# Fitting a minibinder to the surface of GreA

How does a small protein grip a surface that mixes greasy rings, charged side chains and exposed loop backbone? It has to cover the nonpolar parts while finding partners for the polar groups it shields from water. That is the problem facing this 92-residue minibinder, whose target is the transcription elongation factor GreA from the Patescibacteria group.

Target sequence: MEYLTPEGLEKIKKELDYLKNIKRREIAERLRQAISFGDLTENASYREAKEAQSFMEGKIAKLEDLLRNTSVQKKEKTGWVQIGSVVLVSSNSHKEKFEIVGANEGNPIERKISYNSPLGQMLLDKPEGAFVEIDTPSGKVKYKIIKID

Starting binder: GRLPREFRAVYERIGRNILWNGNMMLDLEDLEEALLGEVEEPIVRRAARELFSFVRRRLDENPGLSPRELFRELRRRFREVYRRVEEEEAAQ

Predicted starting complex, target first:
Amino acid sequence: MEYLTPEGLEKIKKELDYLKNIKRREIAERLRQAISFGDLTENASYREAKEAQSFMEGKIAKLEDLLRNTSVQKKEKTGWVQIGSVVLVSSNSHKEKFEIVGANEGNPIERKISYNSPLGQMLLDKPEGAFVEIDTPSGKVKYKIIKID
Amino acid sequence: GRLPREFRAVYERIGRNILWNGNMMLDLEDLEEALLGEVEEPIVRRAARELFSFVRRRLDENPGLSPRELFRELRRRFREVYRRVEEEEAAQ
């Protein structure tokens, strides 16, 4: 399983934001200015801007691919809860599905549990059939892990 | 006394957020705004504001405070927070 620290993921996001929201616009402006010159066949500024654009777009594509492989990574079905797992649990005959997500990505409404949250930590590395008990604001809840996808 | 249903709901929403999302700082202001806008009773709104202030203080005082520890402190203190606000209102 590939896992990034919060700092590692944040660094990638910051670089991607810079490339998409600052550098891309800067290069687009350089191209527009070079084109307004009117002579593209002998325009070094145009060639340099096109090369910069190609390099930047390649880097953006690479970073986006990395984020896709980091943000939702399901390993082979091993019977163990991992980051990226979709876990079916049961409590008092009620069934729910939770998704284990990365740091800072938990959302109770969307049933997403950060791997580093108390609930995520209790579920992580558990096999199918395991029982976990957590304290909730309303009291203790026991879950049985029924299925891990 | 017993706690109003509105205040228990506030406590539960904060606690659930802590338990599911390991990092409260990014969402805390948005959560507070939404919840305070839903609370109808003024004394409950004041108590809710005090409860959010408690959470912020604990995070400021100890940046390394784990979500589980923060939740335990919240669970231990939320009734006292309400009672203190109630006593202050009665003294006015």

Every structure here is modeled, and every verdict on binding is a prediction from the modeled interface, not a measurement. Each mutant is made from, and compared with, the best design so far, called the parent.

1. Applied to this binder, glycine 22 to methionine with phenylalanine 71 to aspartate is predicted to be highly detrimental to binding. In the parent, Gly22 sits in a loop grazing the target's Ser114, Asn116 and Ser117, while Phe71, on helix 4, rests against the target's Thr136 and Pro137. The mutant cannot be placed reliably on GreA. Crowding at the loop and a charge against proline are both plausible causes.

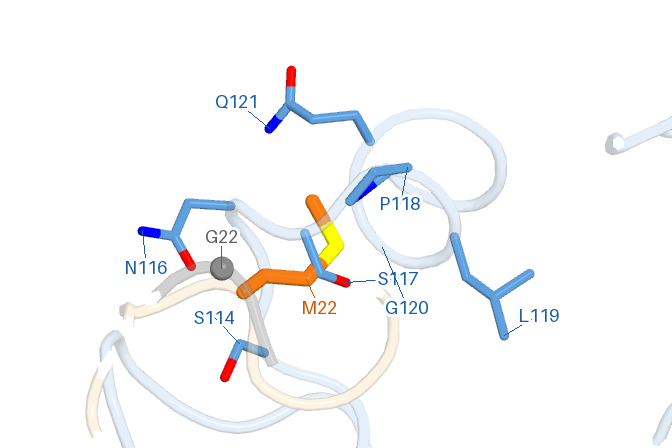
Glycine 22 to methionine, overlaid on the parent's pose, with the old residue gray, the new one orange and target residues, including Ser114, Asn116 and Ser117, blue. In every panel, a dashed line is a polar contact in that particular model; the text follows the consensus of the predictions, so the two can differ.

2. Modeling suggests that, upon mutating arginine 16 to phenylalanine and phenylalanine 71 to glutamate, the binder loses affinity. The parent's Arg16, on helix 1, lies against the target's Pro108. There is no trustworthy complex to inspect, but both mutants with an acid at position 71 fare badly, hinting that negative charge is unwelcome near the target's Asp135.

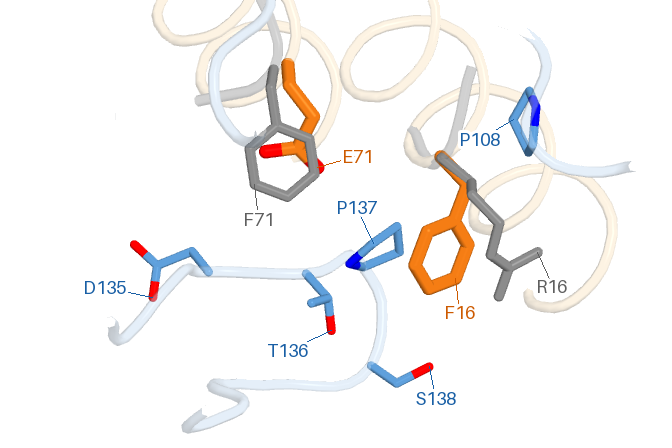
Arginine 16 to phenylalanine and phenylalanine 71 to glutamate, overlaid on the parent's pose near the target's Pro108, Asp135 and Pro137.

3. In the model, leucine 19 to alanine renders the binder far less sticky toward the target. Leu19, on helix 1, nestles against the target's Pro118 and Thr136, and its backbone hydrogen-bonds to the target's Ser117 and Leu119. Alanine has the same backbone, yet no convincing binding position emerges. The leucine side chain probably supplies the packing that holds those bonds in place.

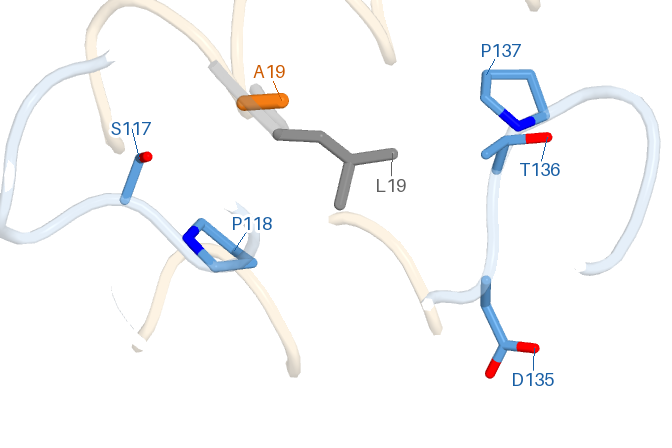
Leucine 19 to alanine, overlaid on the parent's pose beside the target's Ser117, Pro118 and Thr136.

4. Scoring phenylalanine 71 to leucine places its predicted binding above the parent's. The smaller side chain gives up the target's Thr136 and Pro137 and only brushes its Pro118. Meanwhile, the binder's Leu19 gains contact with the target's Leu119 and Ile134, so the benefit may come from better seating nearby. This mutant becomes the parent.

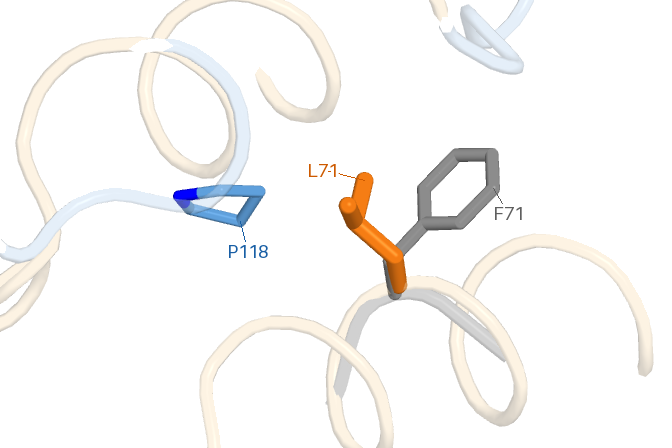
Phenylalanine 71 to leucine near the target's Pro118, with the old binder overlaid on the new pose.

5. For arginine 16 to methionine with tryptophan 20 to methionine, the predicted outcome is improved engagement of the target. Position 16 moves from GreA's Pro108 to its Thr136 and Pro137, and the binder's Asn17 takes over at Pro108. Met20, on helix 1, keeps tryptophan's backbone hydrogen bonds and its contacts with the target's Phe98, Pro108, Arg111 and Ile113, but drops Lys112 and Leu119. Flexible, nonpolar methionines may mold well to this surface, though neither can be credited alone. Both carry forward.

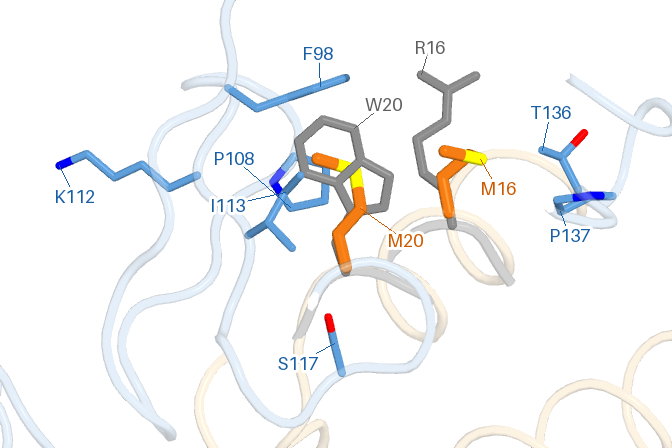
Tryptophan 20 and arginine 16 to methionine, with the target's Phe98, Pro108, Ile113, Thr136 and Pro137.

6. Bearing methionine 25 to isoleucine and glutamate 29 to lysine, the binder is expected to bind with about unchanged strength. On helix 2, Ile25 loses methionine's hold on the target's Phe55 and Gly58. Position 29 trades a salt bridge with the target's Lys23 for contact with Phe55. The gains and losses may cancel, and the parent stays.

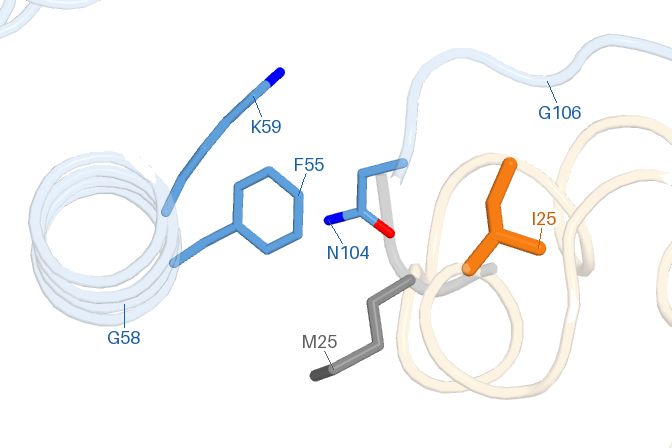
Methionine 25 to isoleucine, near the target's Phe55, Gly58 and Lys59.

7. Applied to the current parent, leucine 71 to phenylalanine is predicted to benefit binding. Leucine only skims the target's Asp135 and Pro137, whereas the ring presses against both and against Thr136. This reverses mutant 4, but Met16 now touches the same target loop and Met20 has replaced tryptophan. The preferred size at position 71 apparently depends on the rest of the interface. Phe71 is kept.

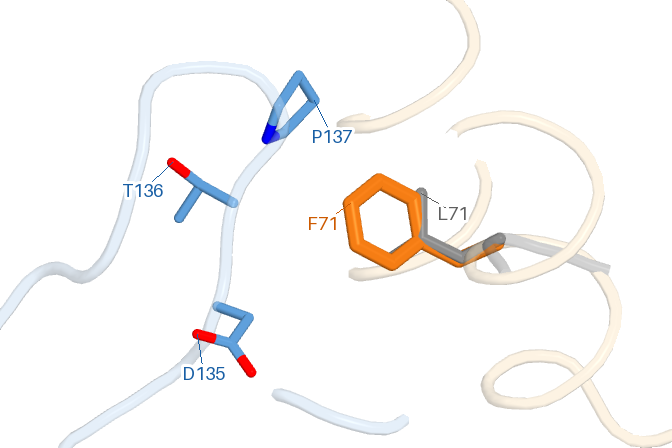
Leucine 71 to phenylalanine, beside the target's Asp135, Thr136 and Pro137.

8. Modeling suggests that, upon mutating leucine 26 to asparagine, the binder roughly retains its affinity. This helix 2 position still touches the target's Lys59 and Asn104, but loses contact with its Leu63 and a backbone hydrogen bond to Lys59. Those interactions seem to contribute little. The parent keeps Leu26.

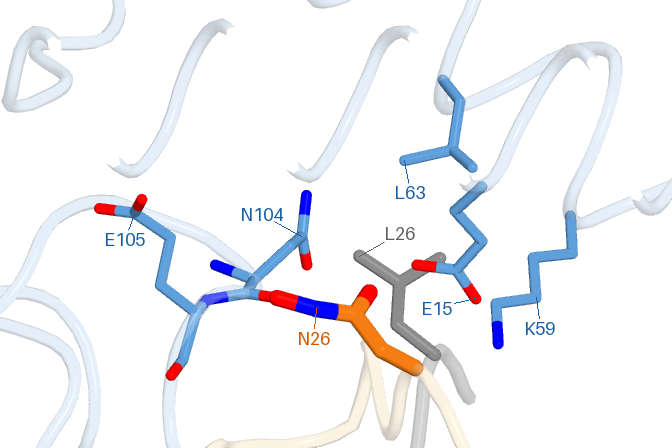
Leucine 26 to asparagine, among the target's Lys59, Leu63 and Asn104.

9. In the model, tyrosine 11 to isoleucine makes the binder less sticky toward GreA. Tyr11, on helix 1, lies against the target's Pro137, which isoleucine scarcely reaches, and the binder's Met16 loses that proline too. Aromatic rings pair well with proline rings, and a shorter, branched side chain is probably a poor substitute. Tyr11 stays.

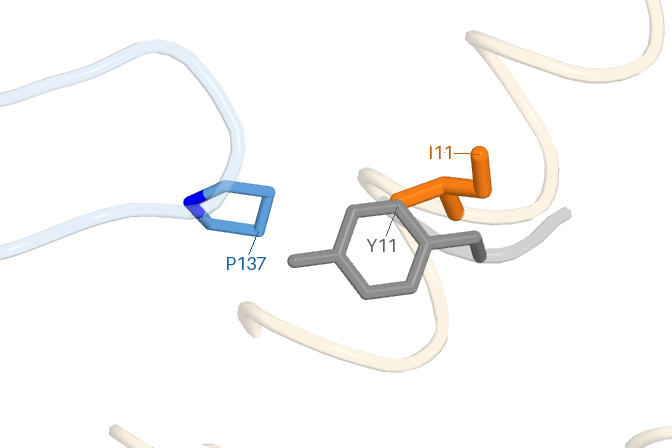
Tyrosine 11 to isoleucine, next to the target's Pro137.

10. Scoring methionine 20 to phenylalanine puts its computed binding about level with the parent's. The ring keeps the target's Phe98, Pro108 and Ile113 and exchanges Arg111 for Leu119. Backbone hydrogen bonds to the target's Ser114 and Ser117 persist. This patch seems to accept more than one hydrophobic shape, and Met20 remains.

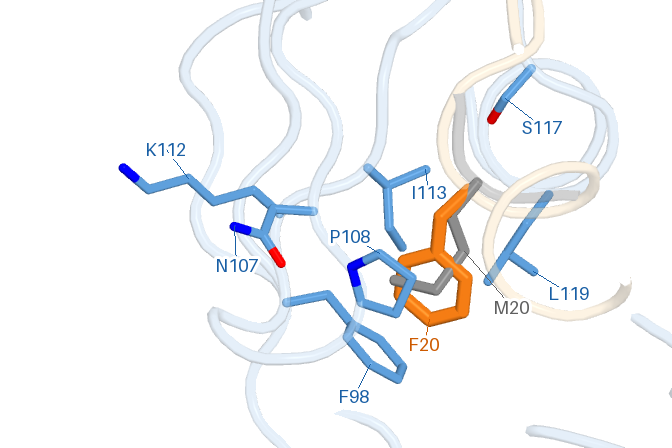
Methionine 20 to phenylalanine, with the target's Phe98, Pro108, Ile113 and Leu119.

11. For aspartate 27 to valine with proline 67 to asparagine, the predicted outcome is better engagement of the target. Asp27, on helix 2, grazes the target's Lys59 and Gly106, while valine makes no lasting contact. Asn67, on helix 4, meets the target's Pro118 as proline does. The binder's Met16 gains the target's Pro108, but the contacts do not clearly explain the improvement. Both mutations pass into the parent.

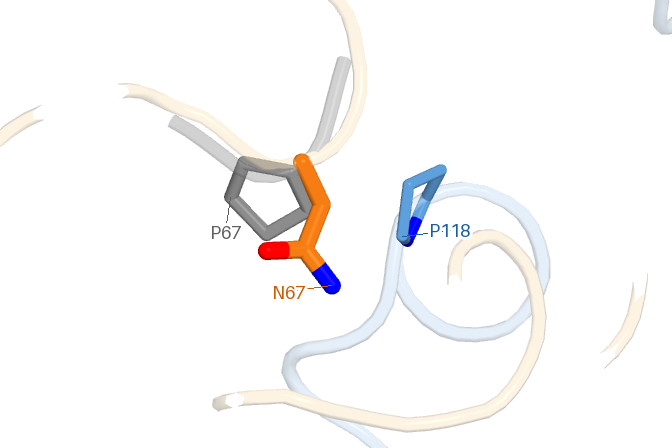
Proline 67 to asparagine, beside the target's Pro118.

12. Bearing leucine 19 to phenylalanine and leucine 28 to arginine, the binder is predicted to bind far less strongly. No dependable complex emerges. The ring may be too bulky for Leu19's spot by the target's Pro118 and Thr136, and arginine brings charge to a helix 2 position that covers the target's Phe55. Either could be responsible, and neither is kept.

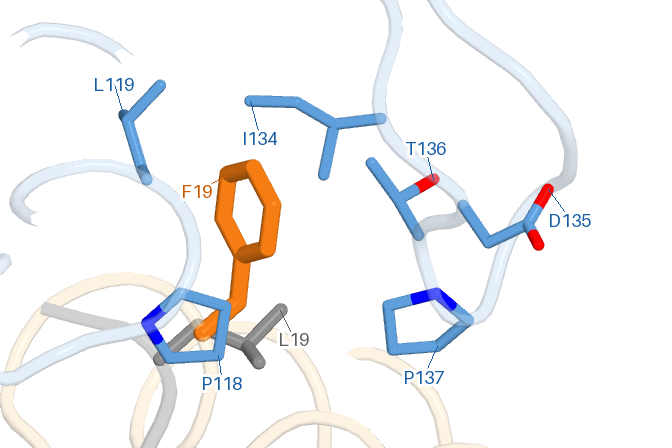
Leucine 19 to phenylalanine, near the target's Pro118, Leu119, Ile134 and Thr136.

13. Applied together, methionine 25 to tyrosine and arginine 75 to lysine are predicted to be roughly neutral for binding. Tyr25 preserves contact with the target's Phe55 and Gly58 and also reaches its Lys62. Lys75, on helix 4, maintains the salt bridge to the target's Asp135. Each seems to do its predecessor's job, and the parent is unchanged.

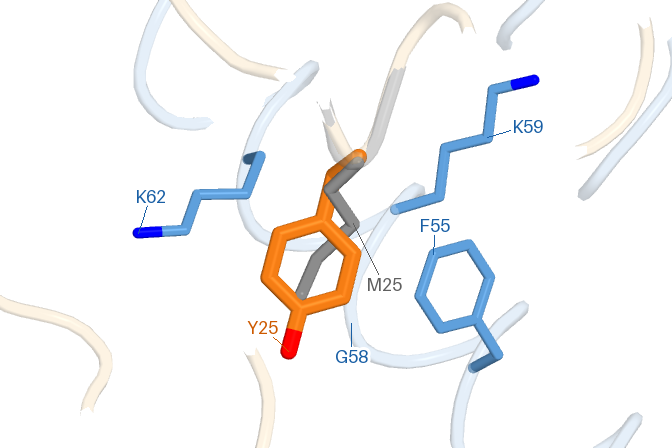
Methionine 25 to tyrosine, with the target's Phe55, Gly58 and Lys62.

14. Modeling suggests that, with methionine 16 to phenylalanine and methionine 25 to glutamate, the binder keeps about the same affinity. Phe16 holds the target's Pro108 and Pro137 and adds Thr136. Glu25 stays on the target's Phe55, leaves Gly58 and forms a salt bridge with Lys62. The bridge between the binder's Arg75 and the target's Asp135 disappears, perhaps offsetting any gain. Neither mutation carries forward.

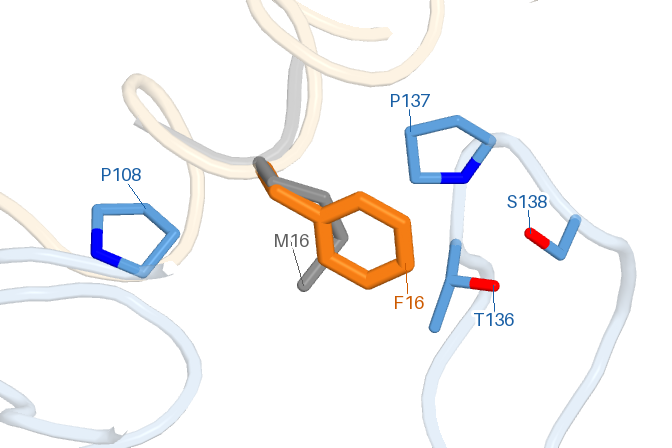
Methionine 16 to phenylalanine, near the target's Pro108, Thr136 and Pro137.

15. In the model, leucine 19 to phenylalanine with arginine 56 to valine leaves the binder far less sticky. Val56, on helix 3, touches the target's Phe55 as arginine does. Phe19 keeps its backbone bonds and adds packing against the target's Leu119, Ile134 and Pro137. However, the binder's Glu12, Met20 and Phe71 lose the target's Pro137, Arg111 and Asp135, respectively. Taken with mutant 12, this suggests that the ring disturbs its surroundings, although it is never tested alone. The parent stands.

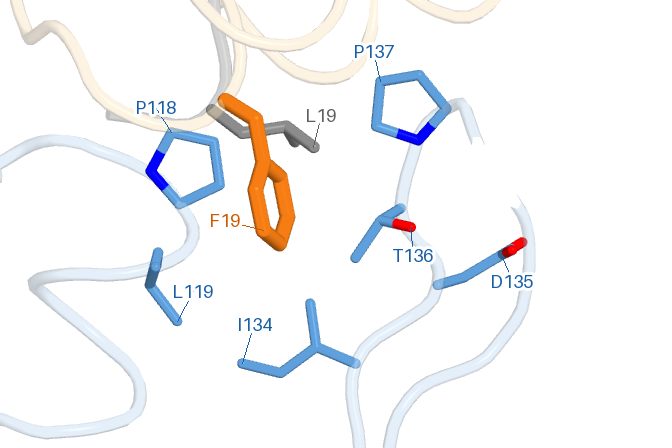
Leucine 19 to phenylalanine, among the target's Pro118, Leu119, Ile134 and Pro137.

The best design overall is mutant 11, whose predicted binding is far better than the start's. It differs from the starting binder at Met16, Met20, Val27 and Asn67.

Final sequence: GRLPREFRAVYERIGMNILMNGNMMLVLEDLEEALLGEVEEPIVRRAARELFSFVRRRLDENPGLSNRELFRELRRRFREVYRRVEEEEAAQ

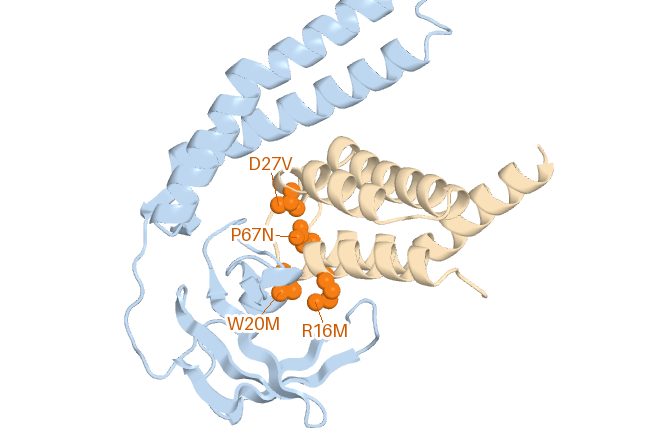
The final complex, with GreA pale blue, the binder pale orange and side chains that differ from the start as orange spheres.

What does GreA want from a binder? The predictions favor an interface centered on binder positions 19 to 21: leucine at 19 and a hydrophobic residue such as methionine or phenylalanine at 20, both hydrogen-bonded through their backbones. Asn21, never varied here, adds bonds to the target's Gly106 and Ser114.

Around that center, they favor covering the target's Pro108 and Pro137, with tyrosine at binder position 11, methionine or perhaps phenylalanine at 16, and a nonpolar residue at 71, preferably phenylalanine once Met16 and Met20 are present. Either arginine or lysine at 75 can pair with the target's Asp135. The binder's Val27 and Asn67 are favored as a pair, while positions 25, 26 and 29 appear tolerant. The predictions argue against alanine at 19 and isoleucine at 11 and, less directly, against a ring at 19 or an acid at 71.